A valine in a β-strand of the urease accessory protein from Nitrososphaerota marked this binding site: the starting nanobody both packed against it and paired with its backbone.

Target sequence: MLEVNFPVGNIFLDKEFDDLKNGNFERLKISRIKLEKRILRRKTDRGTDVGLKLDPRVTLRNGDVFEKDDKKIVLEQLPEKVISVRLKTKNMTDVMVLLGHIIGNRHRPISIQREEILFPIQADSEKEIFSKLFSNIITHIEMTIKEQVFYPTSGADLHEH

Starting nanobody: QVQLQESGGGLVQAGGSLRLSCTASGRTSSIYAMGWFRQAPGKDREFVAAIKWKSGTTDNAGSVKGRFTISRDNAKNTVYLQMNSLKPEDTAVYYCAAGKTLRVRDESFYDYWGQGTQVTVSS

Predicted structure:
Amino acid sequence: MLEVNFPVGNIFLDKEFDDLKNGNFERLKISRIKLEKRILRRKTDRGTDVGLKLDPRVTLRNGDVFEKDDKKIVLEQLPEKVISVRLKTKNMTDVMVLLGHIIGNRHRPISIQREEILFPIQADSEKEIFSKLFSNIITHIEMTIKEQVFYPTSGADLHEH
Amino acid sequence: QVQLQESGGGLVQAGGSLRLSCTASGRTSSIYAMGWFRQAPGKDREFVAAIKWKSGTTDNAGSVKGRFTISRDNAKNTVYLQMNSLKPEDTAVYYCAAGKTLRVRDESFYDYWGQGTQVTVSS
């Protein structure tokens, strides 16, 4: 088992890894929920048995690069089903507030873009459930199911950008 | 195991310049970044500047931006801190540090530290 404790960098943030895409690296695929774990054991796409025993100073992020024994291992966050809710027109603050309230009552994390809210779901049937919950505003929104890597928006993210 | 040796500290008048040097020896192949931190009497140690070893990308604290320049000589495993337009508030012990990550502003990610060199700026 190859043990790693902290990432040396991140493939999306550090240009030191720009040449890695065709190089000698392995992918460690992890669901978003498992990114909160501090101890994990997984095999890479190349079969390497990896033990993650995270240093308290770090949280796992999509694109984190681990290096040990001349191996580079890139953490790859798995895509998941999400509902994308888009506003049909700009400047609909009341609609955005109601969307956030309704989704928050269901204890779902959200990703906030300019005219789009994304939130994760377990099954396609949840779209019908949320359509009913949004019935008072349904004419102002478009709802689609996507599969993508989901990044929750936090209060800190809203203030830093 | 990496050993760091600082040099170049001393006493200088306000508006003057100093150049600090830090030479790394030992098992340096795992080092991703080198940097400088400083600690004034009664204050916490603070980030000054860092350089990412492979790319040469630099990062400077806002308080020294435009006055201090970090550079490297890869052949000598040495980093330099050129300090210009020195002010009395720059008075501190300056520490060289080396780390195994690209998280250059967080002192807790630096694994190796020098003994420090005193810089004193008089008015």
């Amino acid at each position: 088992m190859l043990e790693v404790n902290f990432p040396v960098g991140n493939i999306f943030l550090d240009k030191e890894f720009d040449d890695l895409k065709n190089g000698n690296f392995e992918r460690l695929k992890i669901s978003r929920i498992k990114l909160e774990k501090r101890i994990l054991r997984r095999k890479t796409d190349r079969g390497t048995d990896v033990g993650l025993k995270l240093d308290p100073r770090v949280t796992l992020r999509n694109g984190d690069v681990f290096e040990k024994d001349d191996k580079k291992i890139v953490l790859e966050q798995l895509p998941e089903k999400v509902i994308s809710v888009r506003l049909k027109t700009k400047n609909m603050t009341d609609v955005m507030v109601l969307l956030g309230h309704i989704i928050g009552n269901r204890h779902r994390p959200i990703s906030i873009q300019r005219e789009e809210i994304l939130f994760p779901i377990q099954a396609d049937s949840e779209k019908e459930i949320f359509s009913k919950l949004f019935s008072n505003i349904i004419t102002h929104i478009e709802m689609t199911i996507k599969e993508q890597v989901f990044y929750p928006t936090s209060g800190a993210d809203l203030h830093e950008h | 195991q990496v050993q760091l040796q600082e040099s170049g500290g001393g006493l200088v008048q306000a508006g003057g310049s100093l150049r600090l040097s830090c030479t790394a020896s030992g098992r340096t192949s795992s080092i991703y970044a080198m940097g400088w931190f400083r600690q004034a009497p009664g204050k916490d140690r603070e980030f000054v500047a860092a350089i990412k070893w492979k790319s040469g990308t630099t990062d400077n604290a806002g308080s020294v931006k435009g006055r201090f320049t970090i550079s490297r000589d890869n052949a000598k495993n040495t980093v330099y801190l050129q300090m210009n337009s020195l002010k009395p508030e720059d008075t501190a012990v300056y520490y060289c540090a080396a780390g195994k990550t690209l998280r250059v502003r967080d002192e807790s990610f630096y694994d190796y530290w020098g003994q420090g060199t005193q810089v004193t700026v008089s008015s």

Every structure and binding effect described here was computed, not measured. Residues are numbered sequentially along each chain, not by an antibody scheme.

Trial 1 made K52W in CDR2, where the binder's lysine formed a salt bridge with target Asp14 and lay against Glu16. For this variant, the interface was predicted to be far weaker. No reliable pose emerged, but losing the charge pair was a plausible cause.

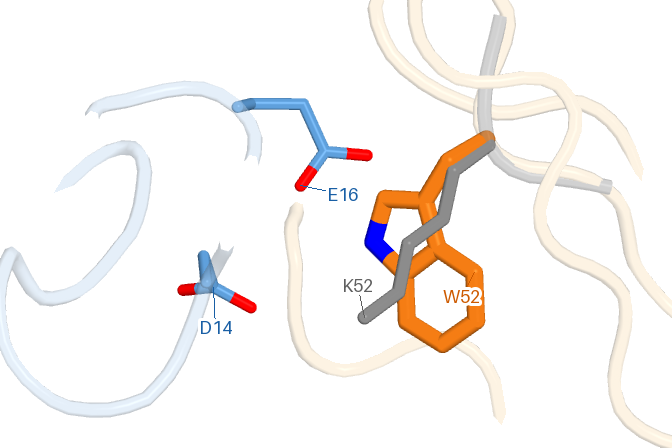
K52W overlaid on the earlier pose, with the old side chain gray, the new one orange, and target Asp14 and Glu16 blue. Each close-up shows one of several predicted models, with close polar atoms joined by dashes; the discussion ignores those that don't recur across predictions.

Trial 2 made R103K in CDR3, where the arginine sat near the like charge of target Arg61. According to the prediction, the variant bound far worse than the starting design. It could not be placed with confidence, and since both side chains are positive, charge did not explain the drop.

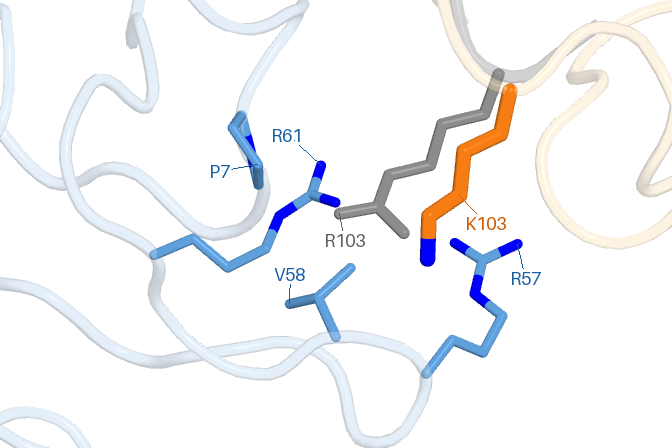
R103K overlaid on the earlier pose, near target Pro7, Arg57, Val58 and Arg61.

Trial 3 combined K52N/S55V/T101Q. Binder Lys52 paired with target Asp14, Ser55 touched target Lys15 and hydrogen-bonded to Glu16, and Thr101 in CDR3 rested on target Phe6 and Val8. After these substitutions, the binder showed a large loss in predicted affinity. Its pose was uncertain, and no single change could be blamed.

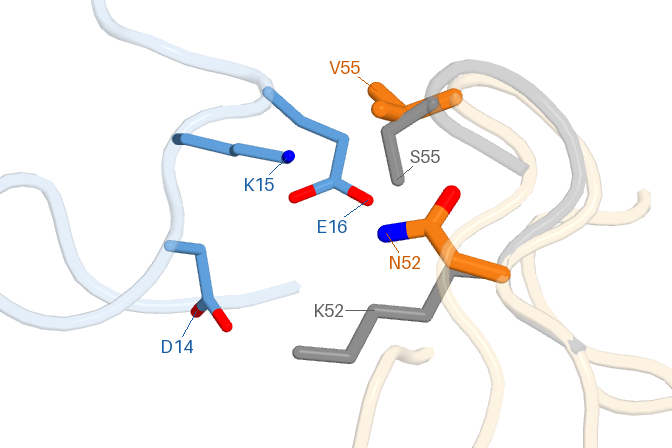
K52N/S55V overlaid on the earlier pose, near target Asp14, Lys15 and Glu16.

Trial 4 evaluated Y32H in CDR1, where the tyrosine contacted target Val8 and hydrogen-bonded to Glu67. This binder was predicted to bind more strongly than the start, and the substitution was carried forward. Histidine kept both interactions, so the contacts alone did not explain the gain.

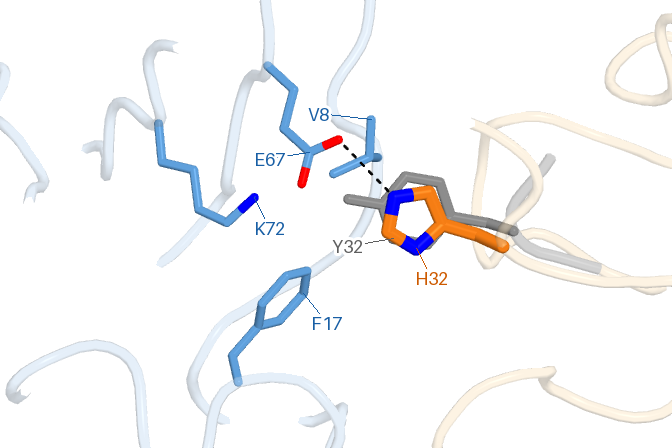
Y32H beside target Val8, Phe17, Glu67 and Lys72.

Trial 5 made T101S at the threonine lying against target Phe6 and Val8. Bearing this substitution, the binder was expected to bind less strongly than the best design so far. Serine retained Phe6 but lost Val8, suggesting that threonine's methyl group supplied useful nonpolar contact.

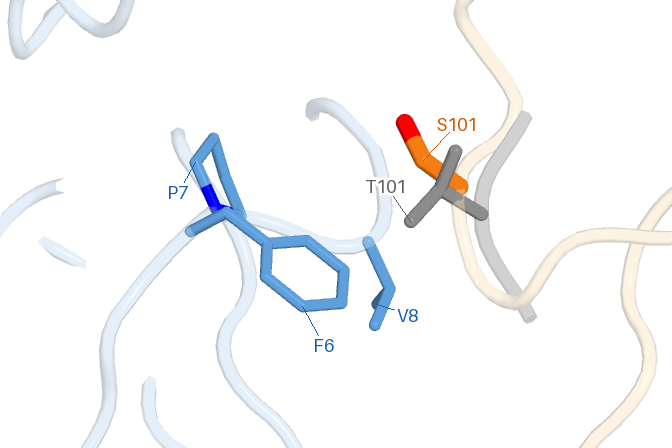
T101S beside target Phe6, Pro7 and Val8.

Trial 6 made T57Q in CDR2, where the threonine only grazed target Lys15. The variant's computed binding was about the same, and threonine stayed. The longer glutamine settled against Lys15, and binder Ser55 gained a backbone hydrogen bond to target Glu16, without evident benefit.

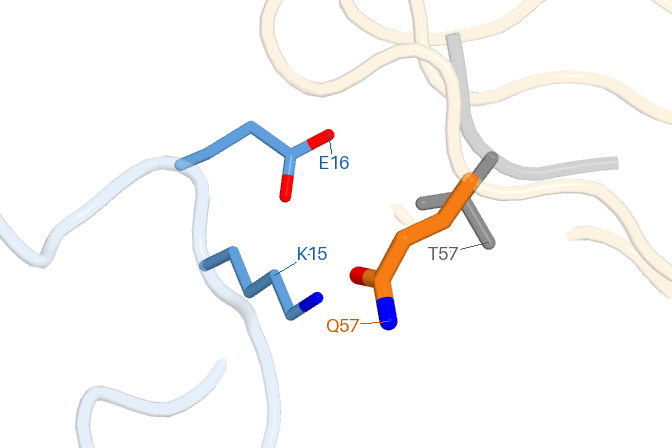
T57Q beside target Lys15 and Glu16.

Trial 7 combined H32R/R103W/F109W. The histidine contacted target Val8 and Glu67, the arginine by then only brushed target Val58, and the CDR3 phenylalanine lay against target Arg57 and Val58. According to the prediction, this variant bound better than the best design so far, and all three substitutions were kept.

Binder Arg32 stayed on Val8 and formed a salt bridge with Glu67. Binder Trp103 hydrogen-bonded to the backbone of target Pro7 and covered Pro7 through Asn10 as well as Arg61. Binder Trp109 added target Phe6, while binder Leu102 gained packing against Val8. Charge pairing and broader aromatic surfaces probably helped, though this trial could not apportion the credit.

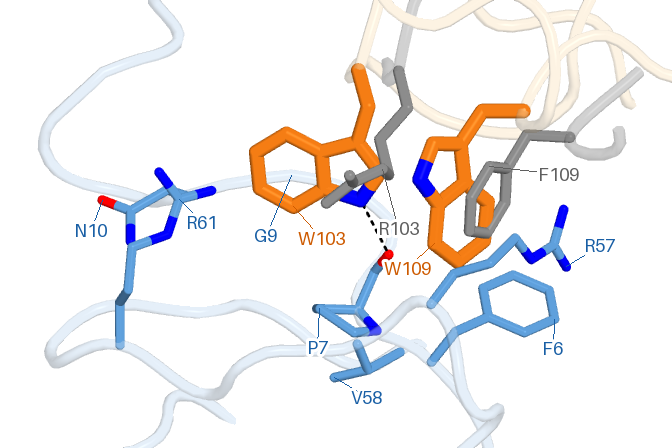
R103W/F109W beside target Phe6, Pro7, Gly9, Asn10, Arg57, Val58 and Arg61.

Trial 8 made T101F/L102N/W109I in CDR3. The threonine touched target Phe6 and Val8, and the tryptophan covered Phe6, Arg57 and Val58. The leucine paired backbones with target Val8 and nestled among Val8, Gly9, Asp14, Glu16 and Phe17. After these substitutions, predicted affinity fell sharply. No dependable pose remained, perhaps because so much nonpolar packing was reshaped at once.

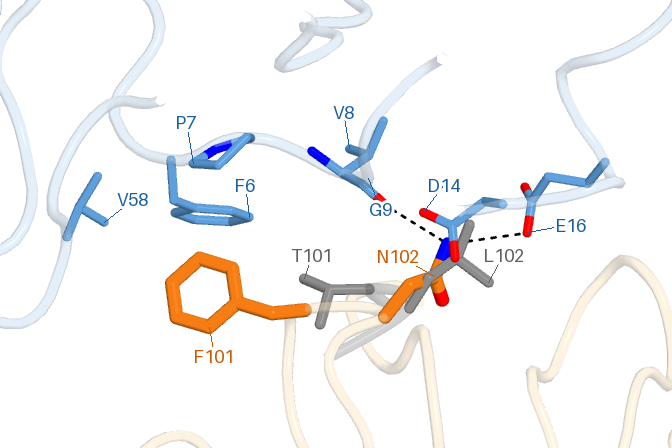
T101F/L102N beside target Phe6, Pro7, Val8, Gly9, Asp14, Glu16 and Val58.

Trial 9 evaluated T57Q again, with the threonine still scarcely reaching target Lys15. This binder was predicted to bind more strongly and became the best design so far. Glutamine lay against Lys15 and hydrogen-bonded to the backbones of target Leu13 and Lys15. Binder Arg32 gained a salt bridge to target Glu16, while binder Lys52 lost its contact there. Binder Lys54 gave up its bond to the Glu16 backbone and its salt bridge with target Asp19. Glutamine's backbone bonds, absent in trial 6, may explain why the same substitution paid off in this setting.

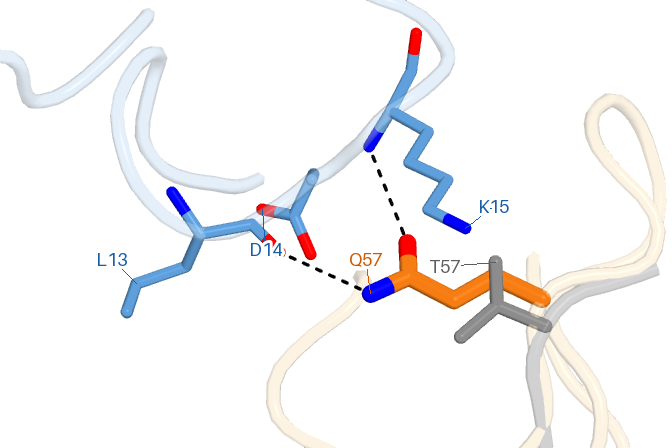
T57Q beside target Leu13, Asp14 and Lys15.

Trial 10 made R32Y, restoring the original residue where arginine touched target Val8 and bridged Glu16 and Glu67. With this substitution, the binder was predicted to bind far less strongly. Tyrosine contacted target Val8 and Phe17 and hydrogen-bonded to Glu67, but binder Gln57 lost its hold on the target. Renewed Glu16 contacts from binder Lys52 and Ser55 apparently could not offset this and the missing salt bridges.

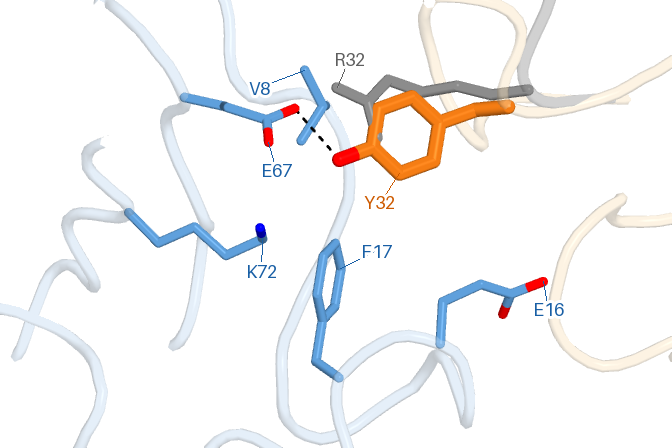
R32Y beside target Val8, Glu16, Phe17, Glu67 and Lys72.

Trial 11 made W109E at the tryptophan spanning target Phe6, Arg57 and Val58. For this variant, the modelled interface was far weaker. No trustworthy pose was found. Glutamate probably suited this largely nonpolar patch poorly, despite the nearby arginine.

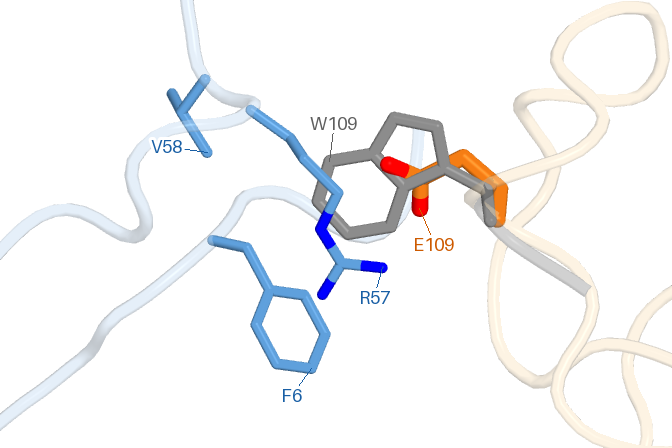
W109E overlaid on the earlier pose, near target Phe6, Arg57 and Val58.

Trial 12 made K52R at the lysine paired with target Asp14. According to the prediction, the variant bound far worse. The salt bridge survived, and only the contact between binder Ser55 and target Lys15 disappeared, which hardly explained so large a drop. Positive charge alone seemed insufficient here.

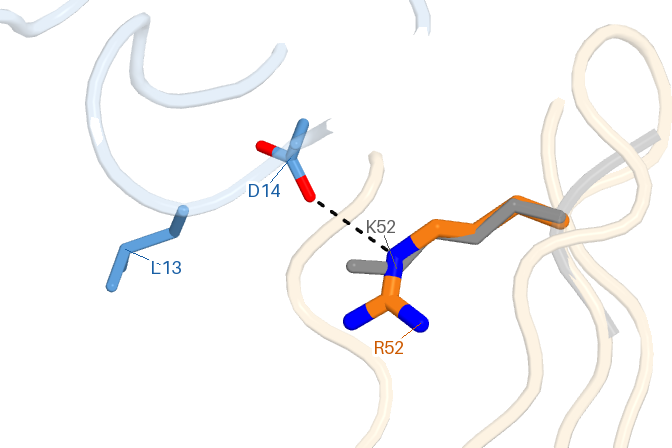
K52R beside target Leu13 and Asp14.

Trial 13 made S55D, where the serine rested against target Lys15 and Glu16. After the substitution, the binder showed a loss in computed affinity. Aspartate kept Lys15 and bonded to the Glu16 backbone, and binder Lys54 gained a salt bridge with Glu16. However, binder Gln57 lost its bond to target Leu13, and binder Leu102 lost Glu16. An added negative charge beside the glutamate may have unsettled these neighbors.

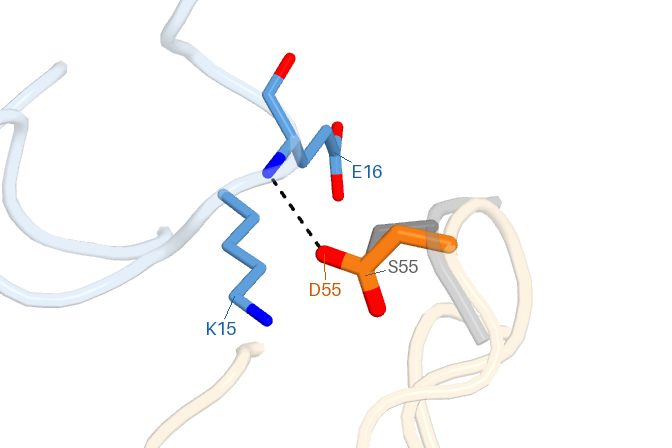
S55D beside target Lys15 and Glu16.

Trial 14 evaluated K52Y/K54V/S108Q. The two lysines engaged target Asp14 and Glu16, respectively, and the CDR3 serine made a backbone hydrogen bond to target Arg57. This binder was predicted to bind far more weakly. Its placement was unresolved. The result matched other replacements of binder Lys52, though no substitution was isolated.

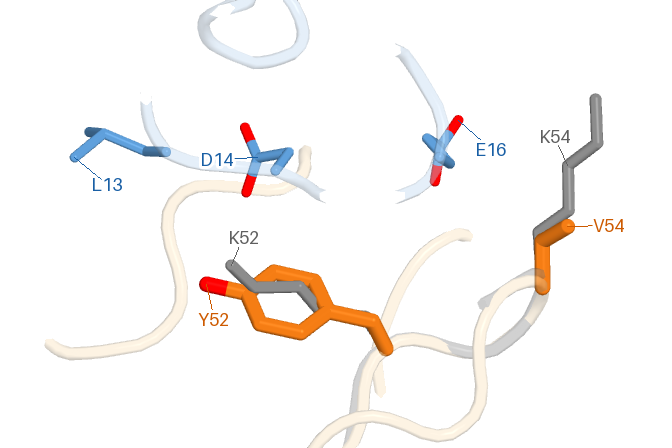
K52Y/K54V overlaid on the earlier pose, near target Leu13, Asp14 and Glu16.

Trial 15 made W103Y, where the tryptophan covered target Pro7 through Asn10 and Arg61 and bonded to the Pro7 backbone. Bearing tyrosine, the binder was expected to bind less strongly. Only packing against Pro7 remained, suggesting that the indole's breadth and hydrogen-bond donor fitted this surface better.

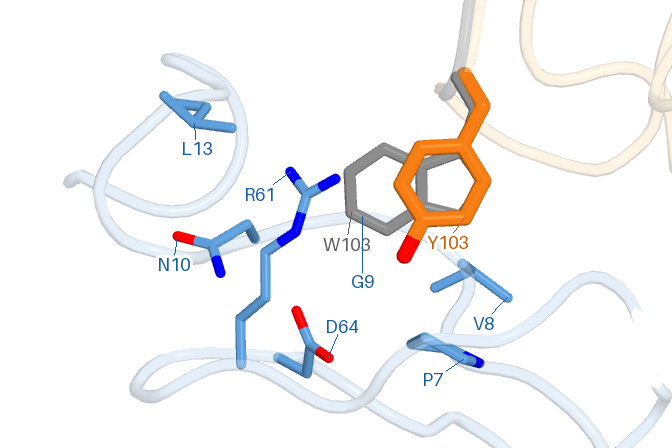
W103Y beside target Pro7, Val8, Gly9, Asn10, Leu13, Arg61 and Asp64.

Trial 16 combined W103R/R105S/W109F in CDR3. The tryptophans covered the target patches around Pro7 and Val58, while binder Arg105 had no lasting contact. For this variant, predicted binding was worse. Binder Arg103 bonded to the backbone of target Thr59 and paired with Asp64, but sat near positive Arg61. Binder Phe109 lost Val58, and Ser105 made no persistent contact either. Reduced aromatic packing probably outweighed the new polar bonds.

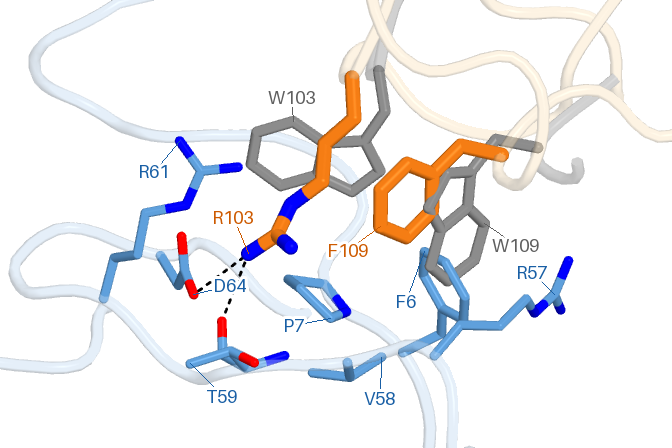
W103R/W109F beside target Phe6, Pro7, Arg57, Val58, Thr59, Arg61 and Asp64.

Trial 17 made R32N at the arginine that touched target Val8 and paired with Glu16 and Glu67. According to the prediction, the variant bound far worse. Asparagine only skimmed all three, probably lacking the necessary reach and charge. Binder Ser55 gained hydrogen bonds to Glu16 but lost target Lys15, binder Lys54 left Glu16 for the vicinity of like-charged target Lys72, and binder Gln57 lost its bond to target Leu13.

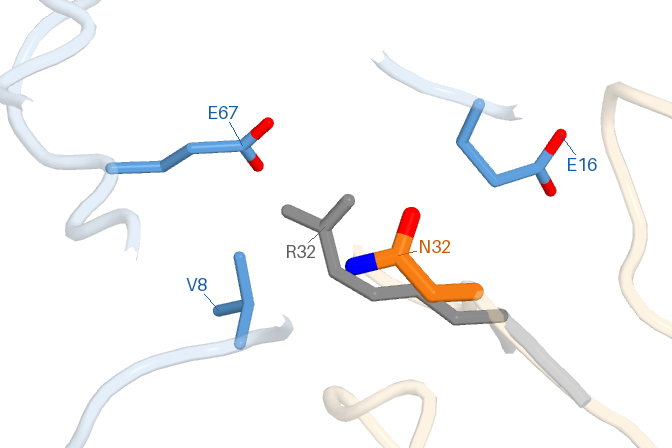
R32N beside target Val8, Glu16 and Glu67.

The best design overall came from trial 9 and carried Y32R/T57Q/R103W/F109W relative to the start. It was predicted to bind far better than the starting nanobody, with a confidently modelled interface.

Final sequence: QVQLQESGGGLVQAGGSLRLSCTASGRTSSIRAMGWFRQAPGKDREFVAAIKWKSGQTDNAGSVKGRFTISRDNAKNTVYLQMNSLKPEDTAVYYCAAGKTLWVRDESWYDYWGQGTQVTVSS

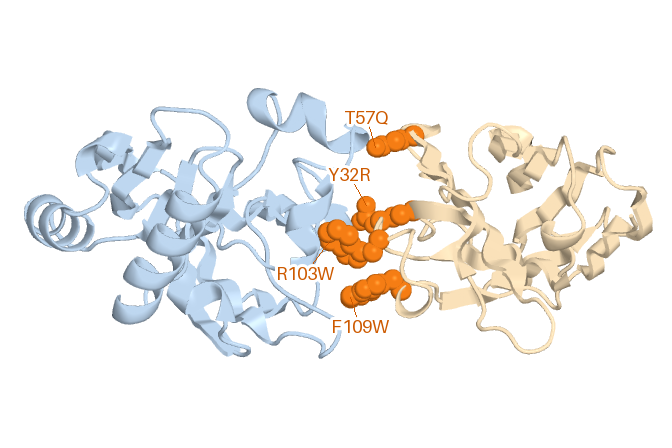
The final complex, with the target pale blue, the binder pale orange, and side chains that differ from the start as orange spheres.

The predictions favored a CDR3 that covered the target's Phe6 to Asn10 stretch. On the binder, that meant Thr101 with its methyl group, Leu102 pairing backbones with target Val8, and broad tryptophans at 103 and 109, the latter joining Ser108 against target Arg57. Facing the target's acidic residues, they favored a long, positive arginine at binder position 32 for Glu16 and Glu67, and specifically lysine at 52 for Asp14. Glutamine at binder position 57 was preferred once it could reach the target backbone. The predictions argued against replacing binder Lys52, even with arginine, and against neutral substitutes for Arg32, acidic residues at 55 or 109, and smaller side chains at 101 or 103.